Side-chain swaps in a nanobody directed at a glutaredoxin family protein

A glutamate projects from a helix at the middle of this site on the target, a glutaredoxin family protein. Along the helix lie an aspartate and several nonpolar side chains, and a neighboring loop carries an arginine and a phenylalanine. All structures and outcomes here come from computation, not measurement.

Target sequence: MANIQHVEGQDKGKVLIYTLSTCSWCKKTKRLLKDLKVAYDYIDVDLEDMEEQDRLELIIMKFNPRASFPTIVINDTESINGYKPREIKERFK

Starting nanobody: QLQLVESGGGLVQAGGSMRLSCAASRNATFGSMGWHRQAPGKQRELVAKILSRHLIYADSVKGRFTISRDNTKNTVYLQMNSLKVEDTAVYYCAALSNETELTYWGQGTQVTVSS

In silico complex, binder last:
Amino acid sequence: MANIQHVEGQDKGKVLIYTLSTCSWCKKTKRLLKDLKVAYDYIDVDLEDMEEQDRLELIIMKFNPRASFPTIVINDTESINGYKPREIKERFK
Amino acid sequence: QLQLVESGGGLVQAGGSMRLSCAASRNATFGSMGWHRQAPGKQRELVAKILSRHLIYADSVKGRFTISRDNTKNTVYLQMNSLKVEDTAVYYCAALSNETELTYWGQGTQVTVSS
């Protein structure tokens, strides 16, 4: 099972971010969401075991074929693929 | 028919270096590619992986090992420096195909680090 971390904020829907623990764009995205006071969950994919990483990569590719980081999945149906501050601000205003 | 073939393993003294290579037997499109290892009596563990543009390393090898991938994206390398006895293991290449959604594994290559 993936290790999901929770960050408190305003409920703007189900927000799940796939990240790498060492990725600078992921850190910027987390900072932006915190500044916007958006509640979100995240998974640091690189900290999962090998079977779980493969499973998560396949999930990410359904939203983001490049499997790049971060990938922000909203309500299990849409995604913002990468650090896109204008799009993120617009989606969560 | 599609196989991953490792090369470059063998015996090396502690403090030494070794380079592993892994190539697909024919052209294929892979997502992530990487290296895993299994020491005697231990579970297979991730060593290093290239996932998209990102490099992922086990804590035990950070700063000593470097993964790279050629421009065809069908060959992956592992440069292993400052080798330790605890790096002794069978090293396996792995590649995830996003078309078949299957992980392909090589047969493994033995790396033995002597003191």

The glutamate is target Glu57, and it begins hydrogen-bonded to binder Ser32. Each round makes one or more swaps in the template, meaning the best nanobody design so far.

Round 1 combines S52M, H54F and T103Y. Binder Ser52 hydrogen-bonds to the backbone of target Arg66, His54 rests on target Leu20 and Phe69, and Thr103 hydrogen-bonds to target Asp54. Against the template, the variant ranks lower for predicted binding. No reliable pose emerges, so the loss cannot be traced to any one of the three larger side chains.

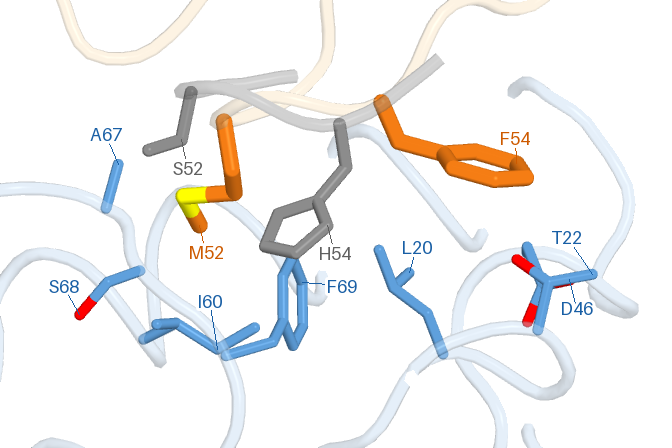
S52M and H54F near target Leu20, Ser68 and Phe69, with old side chains gray, new ones orange and target residues blue. Each close-up shows one of several predicted models, with close polar atoms joined by dashes; the text goes by what most predictions agree on, which may be fewer bonds.

Round 2 makes L51I in CDR2, where the leucine lies against target Glu57 and Phe69. The model estimates that the swap boosts binding, and it enters the template. Ile51 keeps only the Phe69 contact. Branching closer to the backbone may suit this position, but the contacts do not explain the gain.

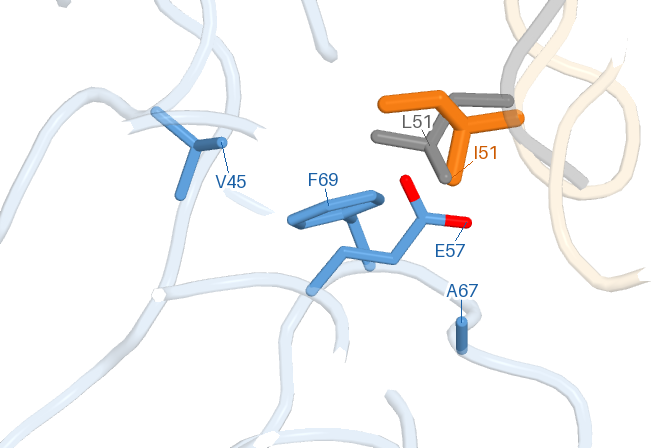
L51I beside target Glu57, Ala67 and Phe69.

Round 3 pairs S52M with N98G. Binder Ser52 now just grazes target Arg66, Ala67 and Ser68, while Asn98 leans on target Met61. In prediction, the variant looks like a far worse binder than the template, and its placement is uncertain. Methionine may crowd the target loop, or glycine may loosen CDR3.

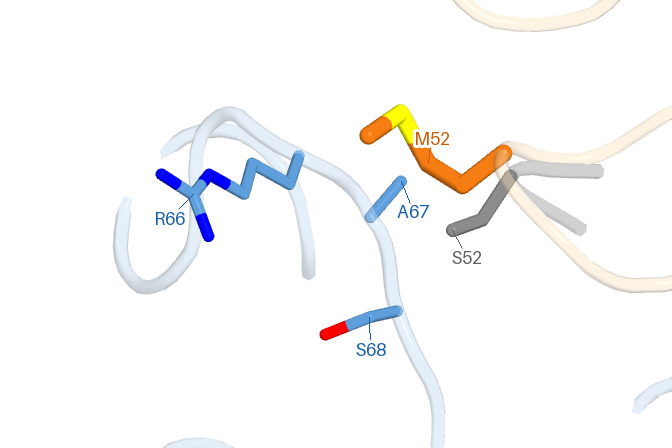
S52M beside target Arg66, Ala67 and Ser68.

Round 4 makes T103R in CDR3, replacing the threonine bonded to target Asp54. The computed effect on binding is favorable, and the swap is kept. Arg103 forms a salt bridge with Asp54 and lies against target Met50, while binder Lys49 loses its own bridge to Asp54. Arginine probably suits both neighbors, offering a charged tip to the acid and a hydrocarbon stem to the methionine.

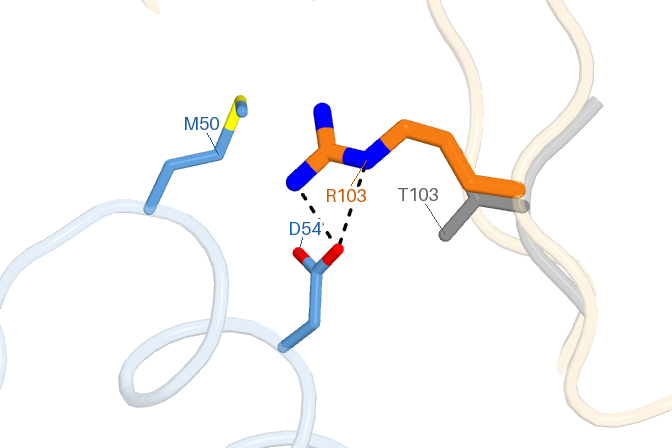
T103R with target Met50 and Asp54.

Round 5 makes S32R in CDR1, where the serine holds target Glu57 through side-chain and backbone hydrogen bonds. The variant ranks far below the template for predicted binding and has no dependable pose. Although its charge complements the glutamate, arginine is probably too large for this spot.

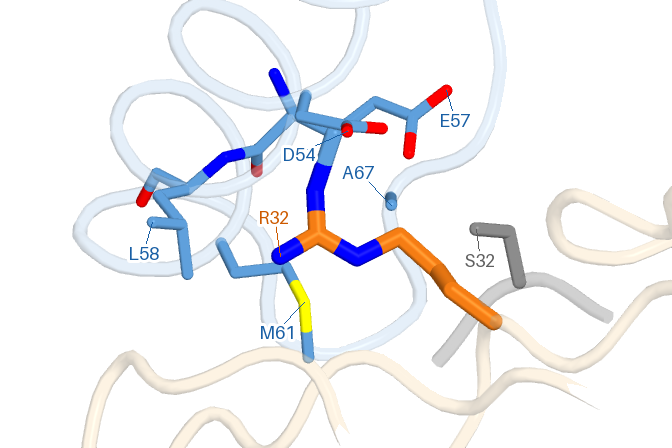
S32R among target Asp54, Glu57 and Met61.

Round 6 joins K49N and L96M. Binder Lys49 hydrogen-bonds to target Gln53, and Leu96 sits against target Asp54, Glu57 and Leu58. The model estimates sharply diminished binding and cannot place the nanobody with confidence. Removing a positive charge near an acidic helix could be responsible, as could reshaping a close nonpolar contact.

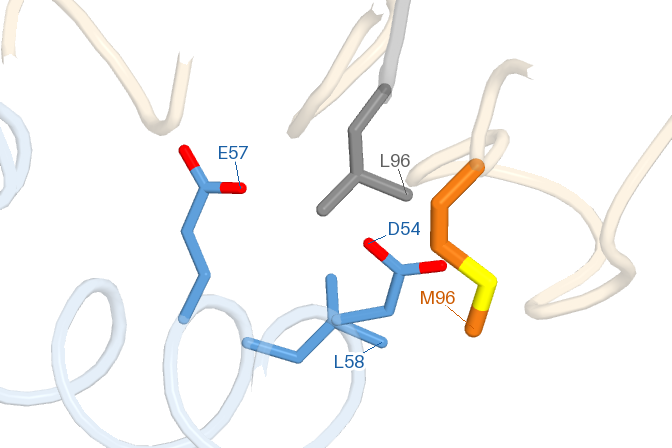
L96M against target Asp54, Glu57 and Leu58.

Round 7 makes S52R alone, at a serine that touches target Ser68 in this template. As modelled, the variant looks like a much worse binder. Arg52 presses against target Arg66, bringing like charges together. Binder Lys49 gains salt bridges to target Asp54 and Glu57, but binder Ser32 loses its backbone bond to Glu57. Bulk and repulsion may together shift the interface.

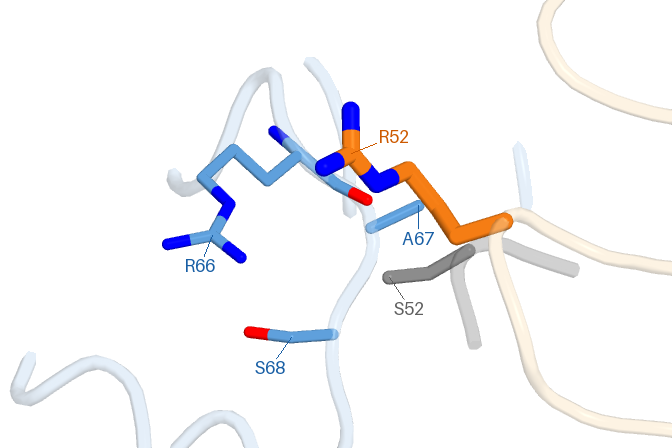
S52R next to target Arg66, Ala67 and Ser68.

Round 8 combines S52E, H54L and E101L. Binder Ser52 touches target Ser68, and Glu101 touches target Leu58. Binder His54 contacts target Leu20 and Phe69 and hydrogen-bonds to the latter's backbone. The predicted effect on binding is severely detrimental, with no trustworthy pose. Leucine cannot supply histidine's hydrogen bond, and glutamate may be too long for position 52, but neither is tested alone.

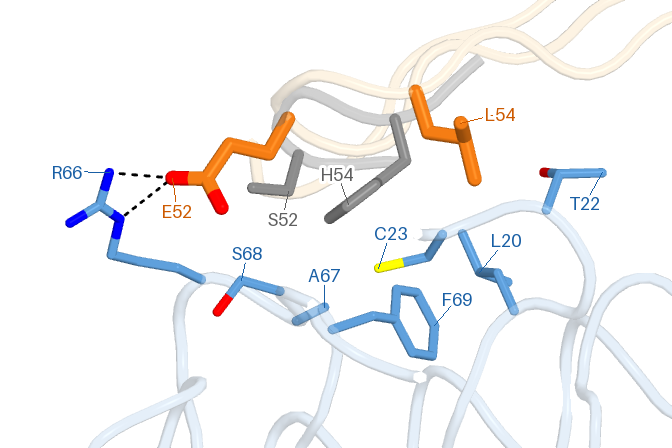
H54L and S52E near target Leu20, Arg66 and Phe69.

Round 9 makes R103F, replacing the arginine that spans target Met50 and Asp54. Benchmarked against the template, the variant ranks far lower for predicted binding, and its pose is unresolved. A phenyl ring cannot pair with Asp54, which suggests that the position needs a polar partner for the acid, as threonine and arginine both provide.

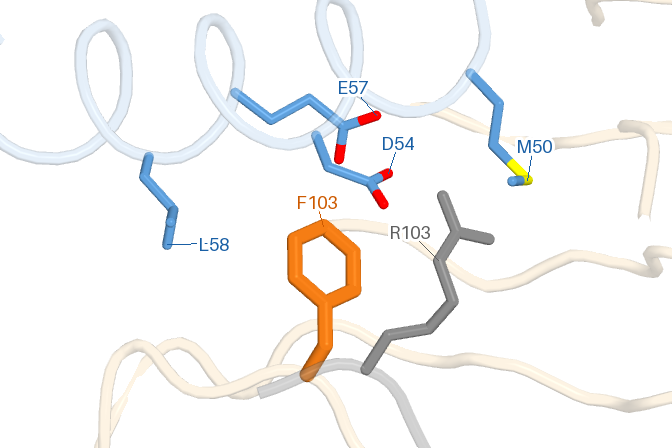
R103F near target Met50 and Asp54.

Round 10 pairs S32N with N98W. Binder Ser32 bonds to target Glu57, and Asn98 contacts target Met61. The model estimates a large boost in binding, and both swaps enter the template. Asn32 keeps the bonds to Glu57 and adds one to target Asp54. Trp98 hydrogen-bonds to Glu57 and spreads across it and target Met61, Arg66 and Ala67. Binder His36 loses touch with target Met50, and binder His54 with target Phe69. The broad indole ring and the added polar bonds plausibly outweigh these losses, though the credit cannot be divided.

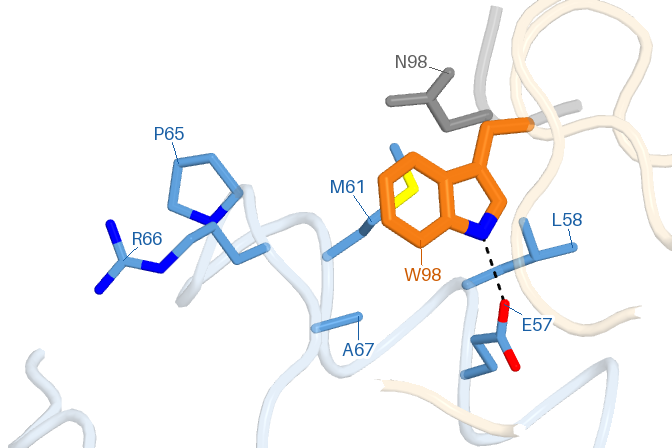
N98W among target Glu57, Met61, Arg66 and Ala67.

Round 11 combines I51L, S52L and L96H. Binder Ile51 and Ser52 both touch target Phe69 here, and Leu96 meets target Asp54, Glu57 and Leu58. The variant looks like a far worse binder in the model, which settles on no clear pose. Each swap is suspect: the first undoes round 2, the second enlarges the serine, and the third pushes a polar ring against the helix.

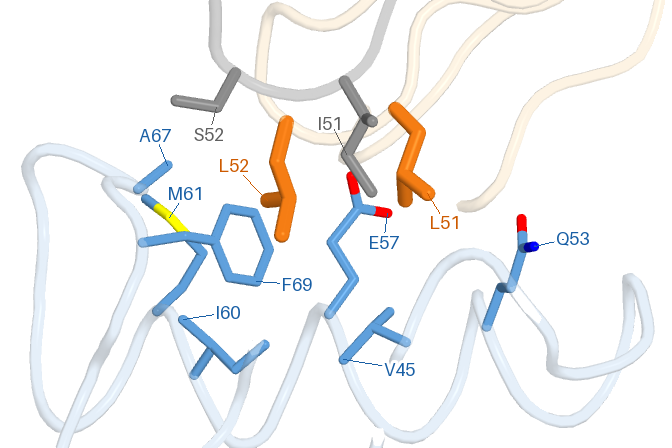
S52L and I51L near target Glu57, Ala67 and Phe69.

Round 12 makes N32F, replacing the asparagine bonded to target Asp54 and Glu57. The computed effect on binding is strongly detrimental. Phe32 retains the backbone bond to Glu57 and contacts target Glu57, Ala67 and Phe69, but the side-chain hydrogen bonds are gone. Nonpolar bulk appears to be a poor substitute beside these carboxylates.

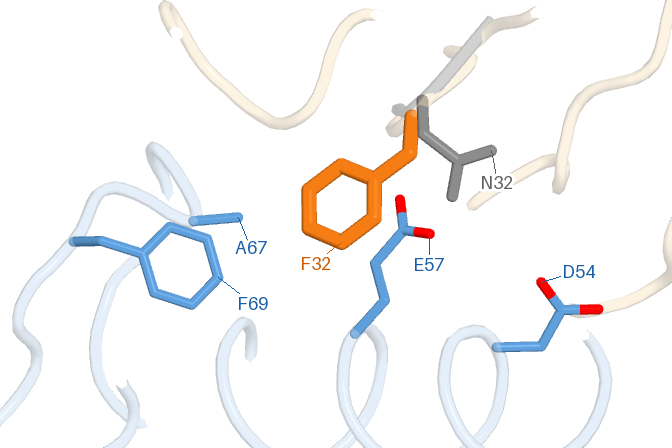
N32F among target Asp54, Glu57, Ala67 and Phe69.

Round 13 joins W98R and E101A. Binder Trp98 covers target Glu57, Met61, Arg66 and Ala67, while Glu101 rests on target Leu58. The variant ranks far beneath the template for expected binding. Arg98 makes a salt bridge to Glu57, touches Met61 and bonds to the backbone of target Pro65 and Arg66. Ala101 still reaches Leu58, but binder Asn32 sits less closely against Glu57. The new polar links may not repay the loss of the ring, although removing the glutamate could also matter.

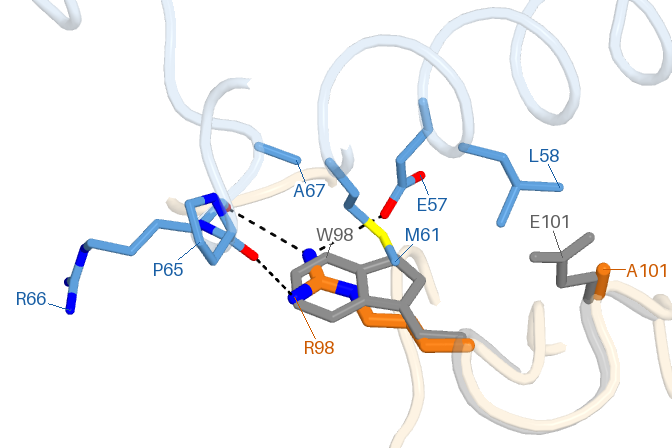
W98R and E101A near target Glu57, Leu58, Met61 and Arg66.

Round 14 combines N32G, R53G and H54Y. Binder Asn32 bonds to target Asp54 and Glu57, Arg53 has no lasting partner, and His54 touches target Leu20 and Cys23. The model estimates diminished binding. Gly32 keeps only the backbone bond to Glu57, Gly53 stays unengaged, and Tyr54 adds a contact with target Phe69. Binder His36, Ile51 and Ser52 also gain contacts. Lost hydrogen bonds at position 32, or the flexibility of two glycines, may outweigh these additions.

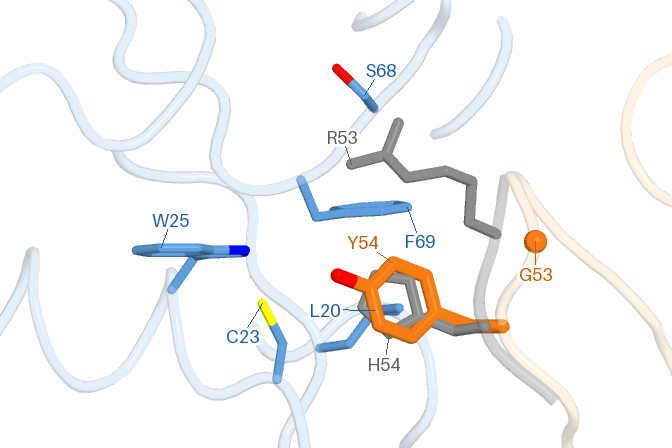
H54Y and R53G near target Leu20, Cys23 and Phe69.

Round 15 combines G31I, N32S and R53E. Binder Gly31 scarcely reaches target Glu57, Asn32 bonds to target Asp54 and Glu57, and Arg53 lacks a steady contact. The variant looks like a better binder in prediction and becomes the template. Ile31 lies across target Glu57, Leu58 and Met61, Ser32 hydrogen-bonds to Glu57, and Glu53 forms a salt bridge with target Arg66. Among the surrounding shifts, binder Lys49 gains a bridge to Glu57 and binder Trp98 loses its hydrogen bond to it. New packing and charge pairing are both plausible contributors, but neither is isolated.

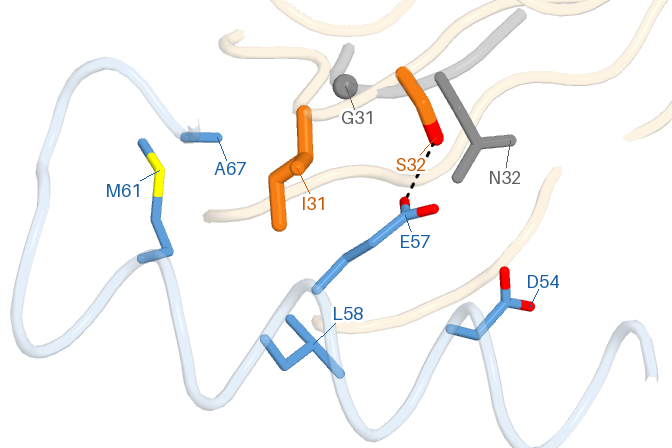
G31I and N32S against target Asp54, Glu57, Leu58 and Met61.

Round 16 combines I31A, S97D and W98V. Binder Ile31 and Trp98 share target Leu58 and Met61, with Ile31 also on target Glu57, while Ser97 only brushes Leu58. The predicted effect on binding is highly unfavorable. Ala31 and Val98 retain only Met61, and Asp97 remains at the margin, though binder Leu96 regains Leu58. The smaller side chains probably leave the helix poorly covered, and an extra acid may add to the cost.

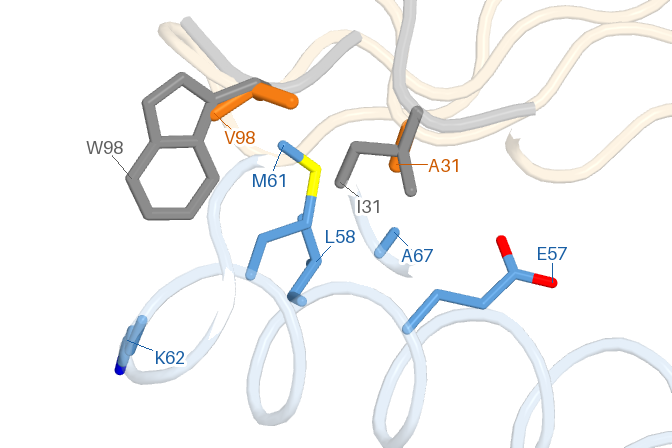
I31A and W98V near target Glu57, Leu58 and Met61.

Round 17 makes S52Y, where the serine now bonds to the backbone of target Arg66 and touches target Ser68. Set against the template, the variant ranks far lower for predicted binding. Tyr52 touches both residues and hydrogen-bonds to Arg66, but no longer to its backbone. The ring probably prevents the close approach that serine allows.

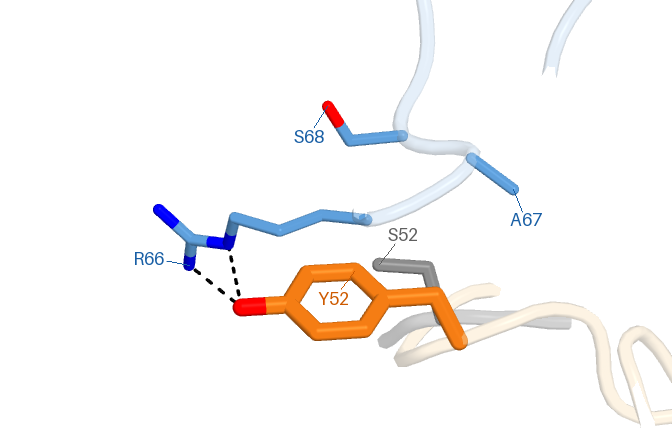
S52Y beside target Arg66, Ala67 and Ser68.

Round 18 makes S52Q, replacing the same serine against target Arg66 and Ser68. The model estimates greatly diminished binding. Gln52 contacts target Arg66 and Ala67 without the backbone bond, and binder Ile51 loses touch with Ala67. Since even a flexible, neutral, polar replacement fares poorly, size is the likely difficulty.

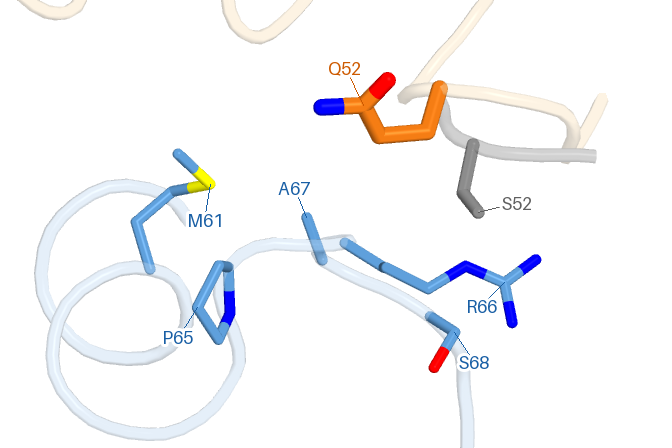
S52Q near target Pro65, Arg66, Ala67 and Ser68.

The best design overall is the template from round 15. It carries G31I, L51I, R53E, N98W and T103R, with position 32 returned to serine. It ranks far above the start for predicted binding, and its interface is modelled with confidence.

Final nanobody: QLQLVESGGGLVQAGGSMRLSCAASRNATFISMGWHRQAPGKQRELVAKIISEHLIYADSVKGRFTISRDNTKNTVYLQMNSLKVEDTAVYYCAALSWETELRYWGQGTQVTVSS

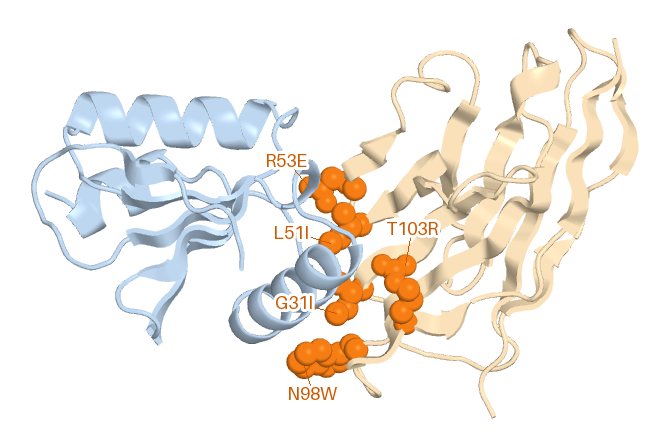
The whole final complex, with the target pale blue, the binder pale orange and side chains that differ from the start as orange spheres.

The predictions favor a binder that serves both the acidic and the nonpolar parts of the target helix. Target Glu57 takes a small hydrogen-bonding side chain at binder position 32, serine or asparagine, along with a salt bridge from binder Lys49. Arginine at binder position 103 meets target Asp54 and Met50 together. Large nonpolar surfaces from binder Ile31 and Trp98 cover target Leu58 and Met61, with binder Leu96 alongside, although the evidence for these three comes from combined swaps.

Along the target loop, the predictions favor binder Ile51 and His54 against target Phe69, a serine at binder position 52 and, less certainly, a glutamate at 53 to pair with target Arg66. They disfavor every larger residue tried at 52, bulky side chains at 32 and an aromatic ring at 103, and they caution against shrinking 31 and 98 together. On this surface, an added contact or a complementary charge is expected to help only where the side chain also fits.